# A minibinder for the strand face of an archaeal cupin

A phenylalanine projects from a loop at one end of the binding site on the target, a cupin domain-containing protein from Archaea. Beside it, strands carry tyrosines and aliphatic side chains, bordered by charged residues. All structures and outcomes described here come from computation, and no binding has been tested experimentally.

Target sequence: MSHPKFIEKPWGHEEVLYETSDFIVLRMFIKRGEETSLHKHLNRDEYFIIVRGKGLLFLGKRKTPIKRGKMIHIRKGQEHLWIADEDLEIIEVTTPPLNDLVRIEDKYGRVKKSETNE

Starting binder, 93 residues: EEKLSFEDIIRFFKIIFDIIIEHGDDEDDDDDDDDDEDDDDDGSDDGDDGDLTPKELMIGIFKMVIRRAGNKLTSTEMYYLKYLNPRFLEALQ

This is the structural model for those sequences.
Amino acid sequence: MSHPKFIEKPWGHEEVLYETSDFIVLRMFIKRGEETSLHKHLNRDEYFIIVRGKGLLFLGKRKTPIKRGKMIHIRKGQEHLWIADEDLEIIEVTTPPLNDLVRIEDKYGRVKKSETNE
Amino acid sequence: EEKLSFEDIIRFFKIIFDIIIEHGDDEDDDDDDDDDEDDDDDGSDDGDDGDLTPKELMIGIFKMVIRRAGNKLTSTEMYYLKYLNPRFLEALQ
């Protein structure tokens, strides 16, 4: 498919819903009981809309409960991690490139092998 | 500069708007009767980043788009974006 792109992750997957040279819309799916890496982006902000599920967002030093309808802005440089208490579906709006991602801690061991793959 | 059309930007905002309408307005914390909370004289200065209203989300995304791609737009196109943004926000009520 030329527009939707499906990206497998150990915690779930991401799907590219819309992409231009300047903006990207993703759908993230995080399986119940799983979590993303603790990570940050150096040059891009992200906006999120929680469309299904419940969980927690760790953002910097803050812990925020999330549920359907929650809308969140994560600024560049802010470390963050999502935890799914239920199957969690999130729409993400950001700018390219997607490989602007620095993993800090990762439950699935990707920090060492992903440093060149982004 | 990369080649971005005004129609791409409009489609982008429509996608975001549709998502917000579908998933963002059934939340209990949304008191949409008279959105004077974010229409006070300081606007939305909550500063916490993790808890946006639908209007704040659209405004933030609009600013991100303008910062990223605004130099690719004519004055007429910028005017239409400013006009369309209020219409999207109005529809969220």

The binder lays two helices across the strands, and an acidic loop between them passes the target's M71 and H73. Each step applies a pair of substitutions to the template, the best design so far, and is compared with it.

## The hydrophobic face and its rim

In the first step, F12->Q/L52->Q comes out behind in the prediction. On helix 1, the binder's F12 lies against target Y18, F23, V25 and V93, whereas glutamine makes no lasting contact. At binder position 52, glutamine keeps the backbone hydrogen bond to target M71 but loses Y47, and the pose shifts. Polar amides probably suit these nonpolar surfaces poorly, though either could be responsible.

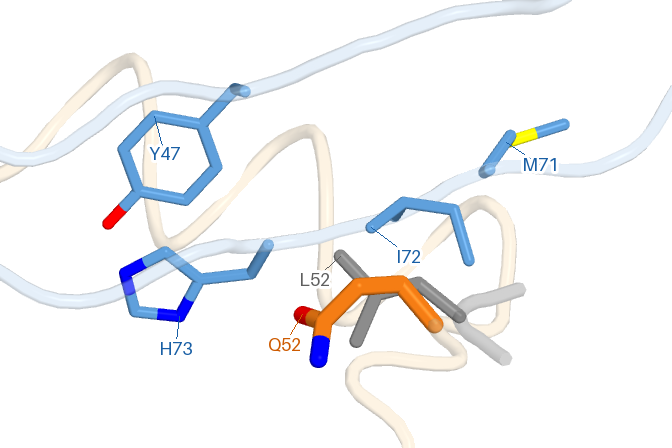
Binder L52->Q near target Y47, M71, I72 and H73, with the old side chain in gray, the new one in orange and target residues in blue. Dashes in these pictures mark polar contacts in a single prediction; the text follows the consensus of the predictions, so the two can differ.

I19->M/L57->S comes out far behind, with no reliable pose. In the template, binder I19 rests on target I49 and I91, and binder L57, on helix 2, covers target Y47, I49 and M71. Methionine stays nonpolar, while serine is small and polar, so the serine is the likelier cause.

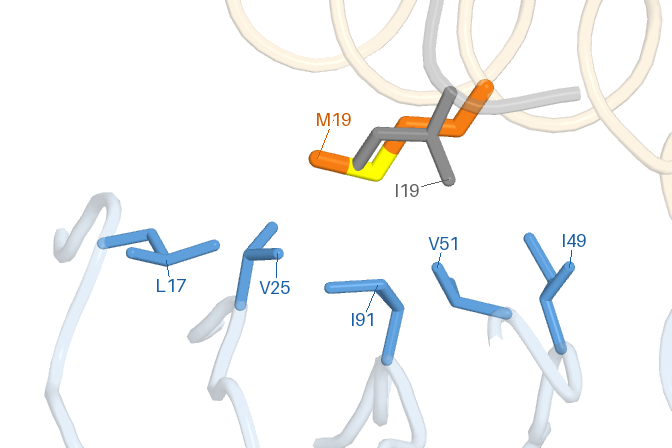
Binder I19->M near target V25, I49, V51 and I91.

The prediction puts F12->I/V65->I about level with the template, which is kept. The binder's I12 still touches target F23 and V25 but no longer reaches Y18 or V93, and I65 meets target F23 as valine does. An aromatic ring thus appears dispensable at position 12, at least in this nonpolar pairing.

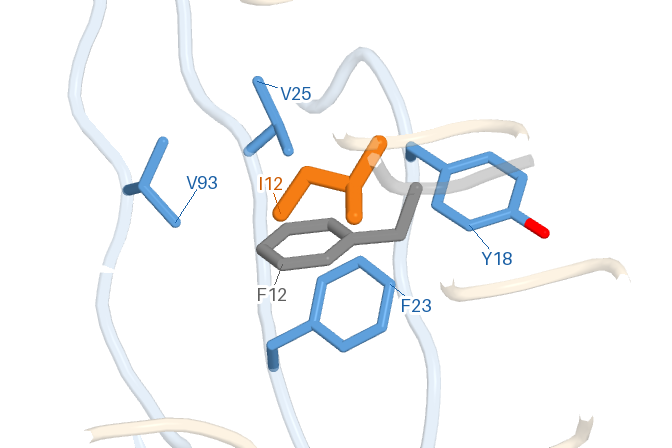
Binder F12->I beside target Y18, F23, V25 and V93.

With I15->V/K72->Q, the design falls behind. The shorter valine loses the hold of binder I15 on target Y18, and the binder's R11 and F12 lose that ring too. Neutral glutamine only grazes target D22, with which binder K72 forms a salt bridge. Either loss could account for the result.

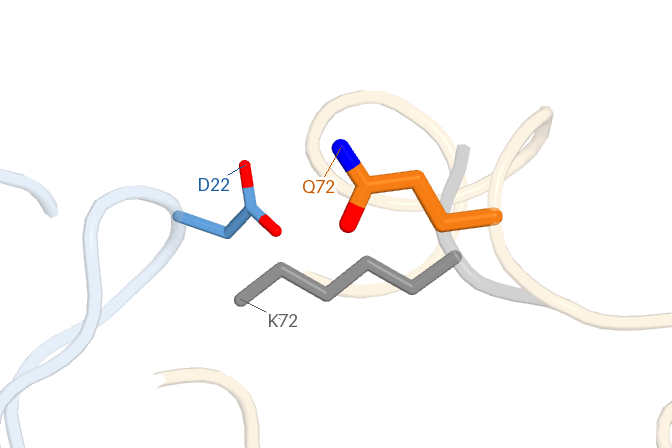
Binder K72->Q near target D22, with the old binder overlaid on the new pose.

E27->R/M64->E lands far behind and yields no dependable model of the complex. The binder's E27 has no regular partner, but its M64 lies on target Y47, T94 and T95. Burying a carboxylate there would cost its hydration, a plausible explanation, although the charge reversal at 27 may contribute.

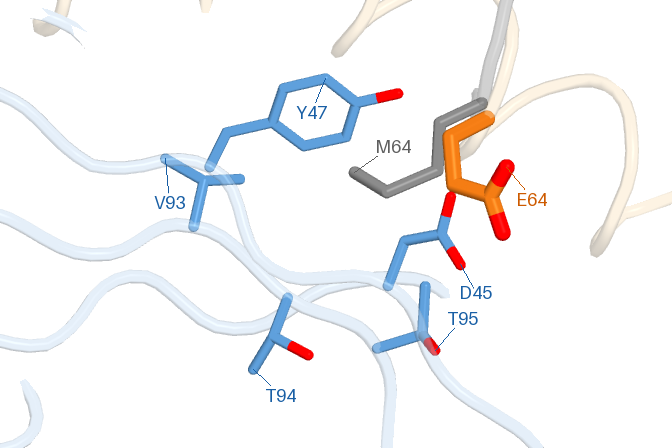
Binder M64->E near target D45, Y47, V93, T94 and T95.

## The N-terminus and the acidic loop

E2->W/L4->F comes out behind in the prediction. The binder's E2 only brushes target S21, and tryptophan finds no stable contact. Phenylalanine at 4 meets the same target residues as leucine, T20, D22 and F23, while binder R68 loses its salt bridge to target D22. The extra bulk gains no new partners and may disturb this corner.

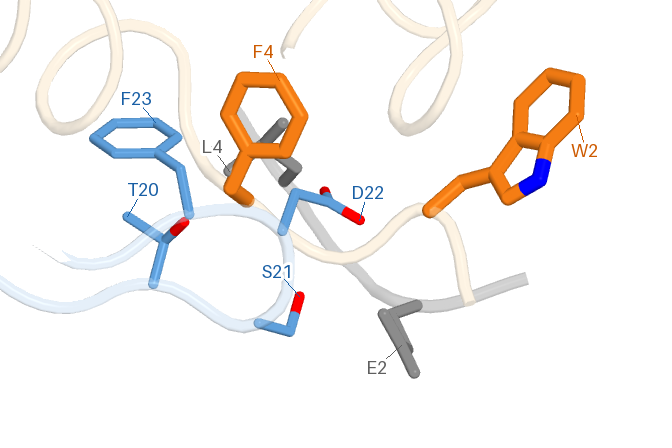
Binder E2->W/L4->F near target T20, S21, D22 and F23.

E2->P/D26->S comes out ahead and becomes the template. Neither new residue holds a steady contact, and the salt bridge from binder D26 to target R68 disappears, while one forms between binder D48 and target R75. The contacts do not clearly explain the gain, but the original bridge is evidently not essential.

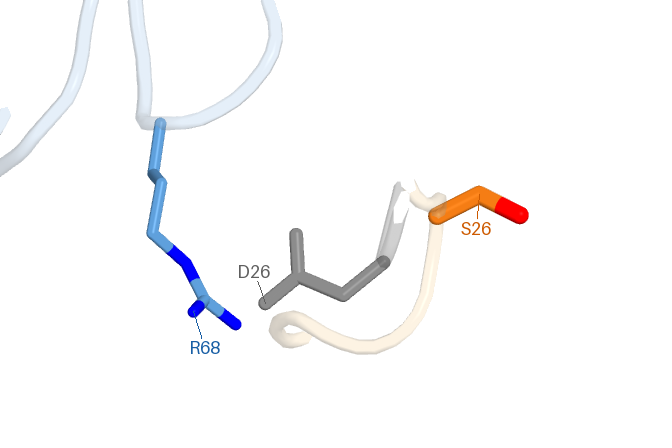
Binder D26->S near target R68.

Next, K3->P/G50->T moves ahead in the prediction and is carried forward. Binder position 3 stays clear of the target. The backbone hydrogen bond to target H73 passes from binder G50 to D49, while the new threonine hydrogen-bonds to target R62 and leans on T64. Binder D48 trades target R75 for R62. A better seated loop is a reasonable inference, though proline may also help by stiffening the N-terminus.

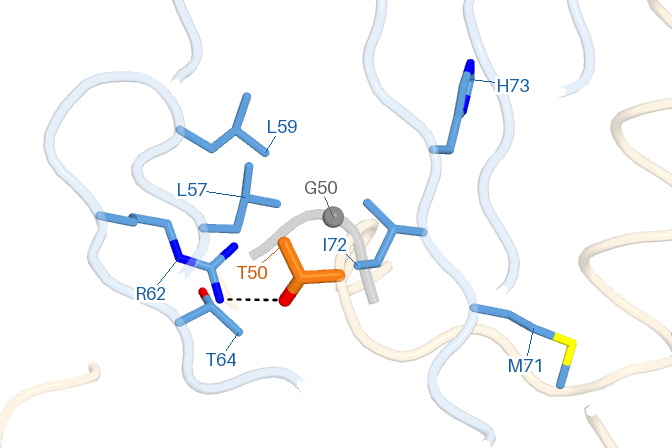
Binder G50->T near target L59, R62, T64 and H73.

## Helix 2 and the strand edge

L57->E/A69->V drops far behind, and no convincing pose is found. The binder's L57 otherwise covers target Y47, I49 and M71, a patch that offers a carboxylate little compensation for burial. Valine could also crowd target F23, which binder A69 touches, and it favors helices less than alanine does.

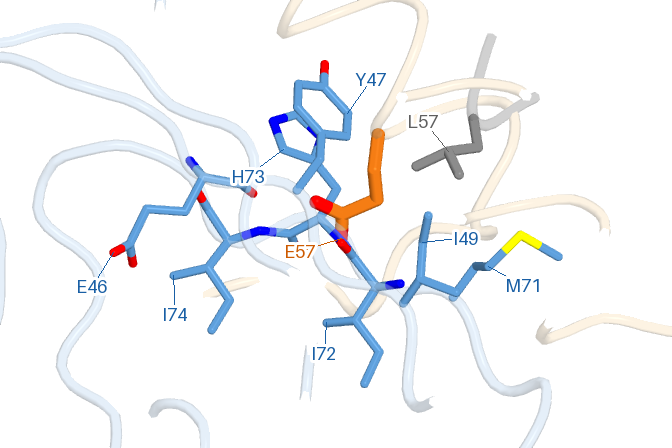
Binder L57->E near target Y47, I49 and M71, with the variant overlaid on the earlier design's pose.

The prediction places L52->V/V65->W far behind. Valine at binder position 52 keeps the backbone bond to target M71 but no longer reaches Y47 or H73, and the bond to target H73 moves from binder D49 to T50. Tryptophan at 65 still contacts only target F23. Too little side chain at one site, too much at the other, or both may be the cause.

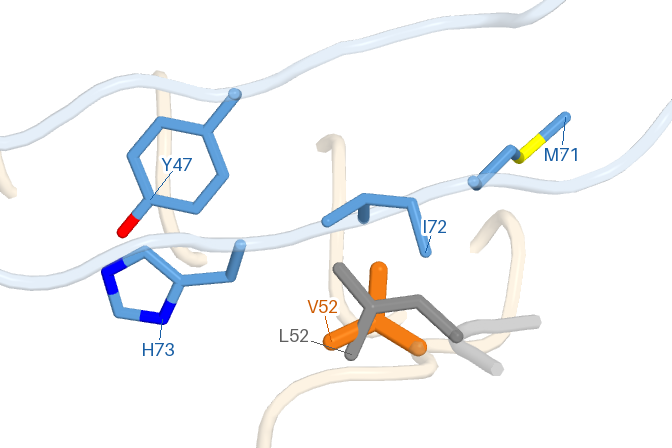
Binder L52->V beside target Y47, M71, I72 and H73.

R11->V/L57->N also finishes far behind, without a credible pose. It replaces the binder's R11, which lies on target Y18, and puts an amide on the Y47, I49 and M71 patch. Serine, glutamate and asparagine at binder position 57 all accompany loss of the pose, which suggests a need for a hydrophobic residue, although none is tested alone.

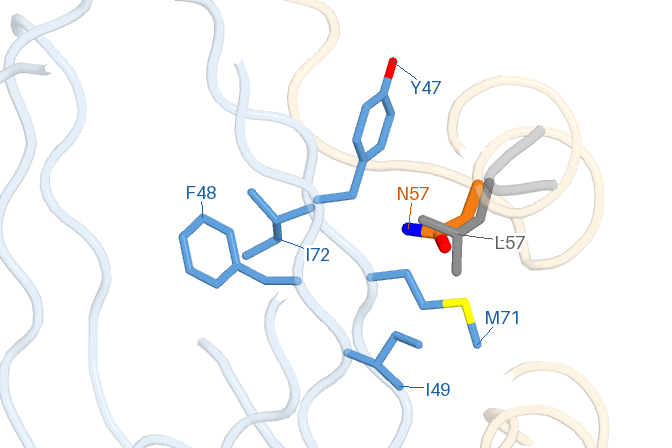
Binder L57->N near target Y47, I49 and M71.

L4->I/L52->I leaves the design behind the template. Binder I4 keeps target T20 and F23 but loses D22. Binder I52 retains all of leucine's partners, yet nearby D49 loses target H73 and D48 its bridge to target R62. Branching next to the backbone may alter how these loops sit, so hydrophobicity alone seems insufficient.

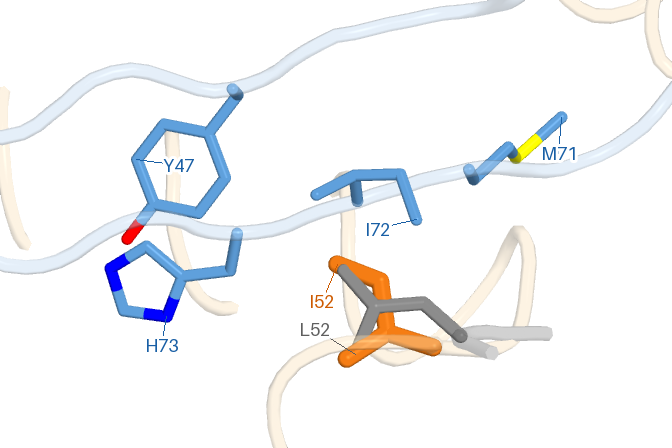
Binder L52->I beside target Y47, M71, I72 and H73.

R67->A/K72->E comes out far behind in the prediction. Alanine removes a like-charge approach between binder R67 and target K76, which should be favorable by itself. Glutamate, however, abolishes the salt bridge from binder K72 to target D22, and the binder's R68 and A69 slip off target F23. Together with the earlier glutamine variant, this points to a preference for positive charge at 72.

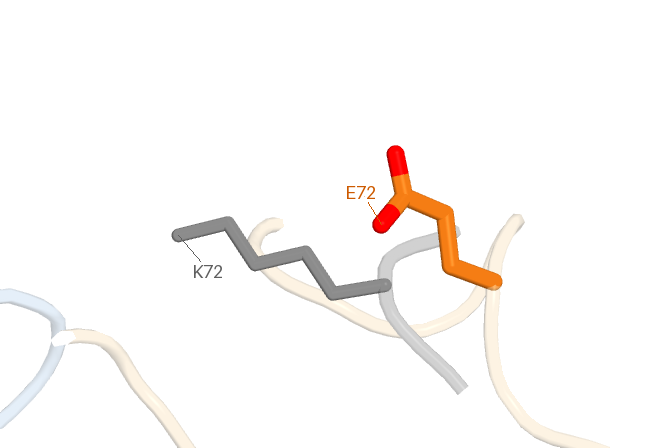
Binder K72->E with the old binder overlaid on the new pose; no target residue is near enough to be drawn.

## Helix 1 and the flanking loops

With E1->L/G24->A, the design comes out ahead, and both substitutions enter the template. The binder's E1 has no persistent contact, whereas leucine settles against target M1, S2, E19, T20 and S21. Alanine at 24, like glycine, scarcely touches target M71. The added packing, and the removal of an acid near target E19, probably explain the gain, though alanine may also steady the end of helix 1.

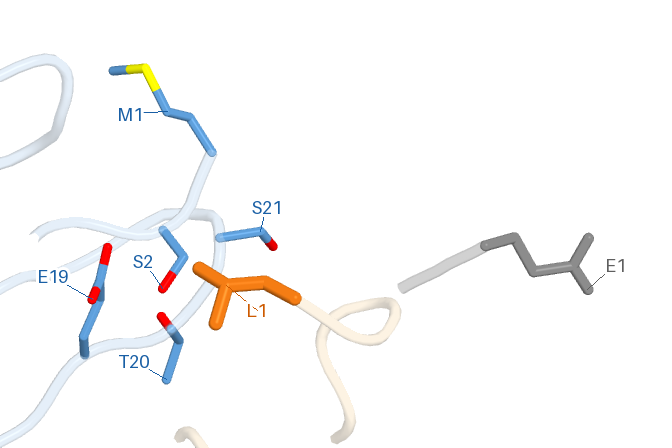
Binder E1->L near target M1, S2, E19, T20 and S21, with the old binder overlaid on the new pose.

F12->Q/H23->Q falls far behind in the prediction. Of the target residues under binder F12, glutamine keeps only F23. Binder Q23 retains histidine's contact with target V51 and adds I91 and a hydrogen bond to R27. These additions do not compensate: the pose shifts, and binder L1 leaves target S2, E19 and T20.

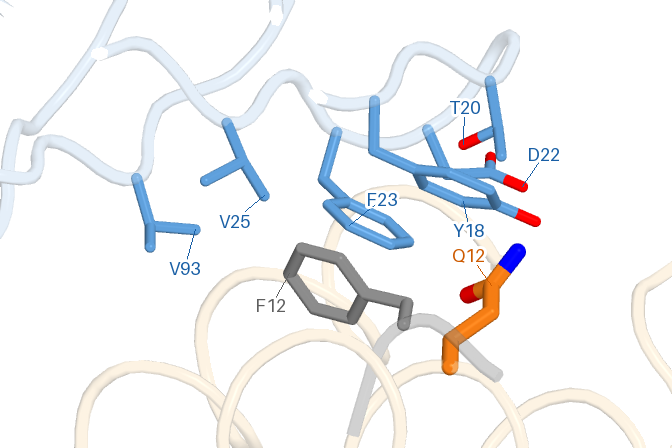
Binder F12->Q near target Y18, F23, V25 and V93.

D8->E/F12->Q likewise comes out far behind. Glutamate loses the binder D8 contacts, a backbone hydrogen bond with target Y18 and packing on T20, and binder Q12 again holds only target F23. Every variant with glutamine at 12 shifts the pose while the isoleucine variant does not, suggesting that a nonpolar residue here keeps helix 1 in place.

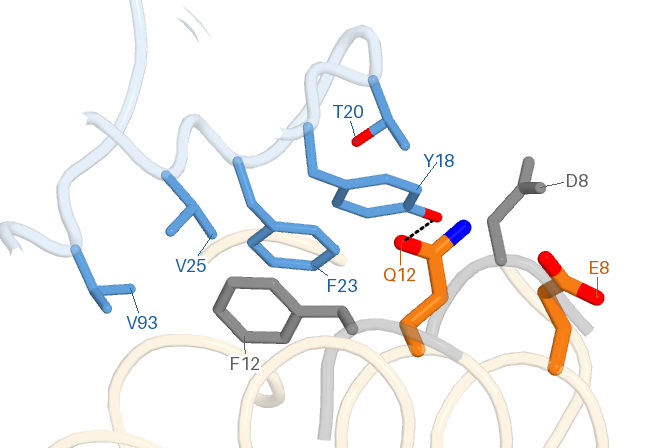
Binder D8->E/F12->Q near target Y18, T20, F23, V25 and V93.

For I16->M/D51->Y, the prediction is behind the template. Methionine meets target V93 as binder I16 does. Tyrosine keeps the contact of binder D51 with target K70, adds T64 and hydrogen-bonds to the backbone of P65. However, binder D49 loses its backbone bond to target H73, and binder L1 and D8 lose target S2 and T20, respectively. These losses may outweigh the local gain.

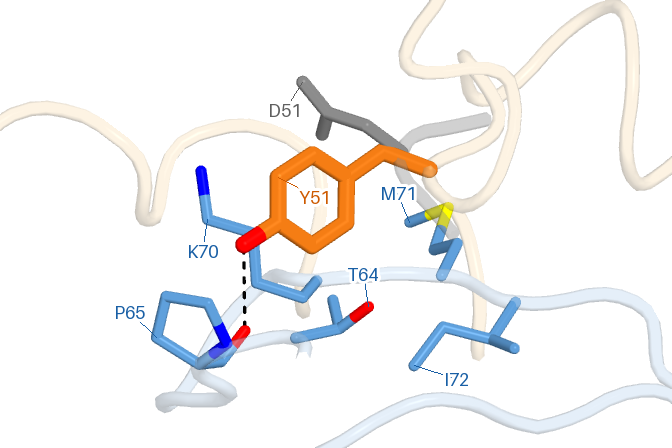
Binder D51->Y near target T64, P65 and K70.

## The complete interface

The best design carries E1->L/E2->P/K3->P/G24->A/D26->S/G50->T. It comes out far ahead of the starting binder in the prediction, and its interface is modelled with confidence.

Final sequence: LPPLSFEDIIRFFKIIFDIIIEHADSEDDDDDDDDDEDDDDDGSDDGDDTDLTPKELMIGIFKMVIRRAGNKLTSTEMYYLKYLNPRFLEALQ

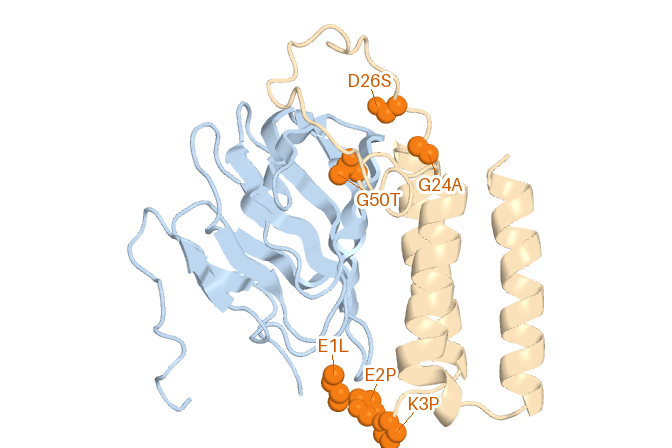
The final complex, with the target in pale blue, the binder in pale orange and the side chains that differ from the start as orange spheres.

The predictions favor keeping a hydrophobic center and refining its margins. Binder L57 covers target Y47, I49 and M71, with I61 and M64 also on Y47. Binder position 12 suits a sizeable nonpolar residue over target F23 and V25, and I15, I16 and I19 continue that surface along helix 1. Designs with polar or charged replacements at 12, 57 or 64 all fall behind, although paired substitutions leave individual contributions uncertain.

At the strand edge, the predictions favor leucine at binder position 52 over glutamine, valine or isoleucine, with backbone bonds from L52 to target M71 and from D49 to target H73. Threonine at 50 adds contact with target T64. Around target F23, they favor leucine at binder position 4 and valine or isoleucine at 65, with the binder's positive R68 and K72 facing target D22. Leucine at binder position 1 extends the interface toward the target's N-terminus. The changes to avoid are polar groups in the center, loss of positive charge opposite target D22, and large aromatic residues at the rim, which bring no predicted benefit in the pairs tried.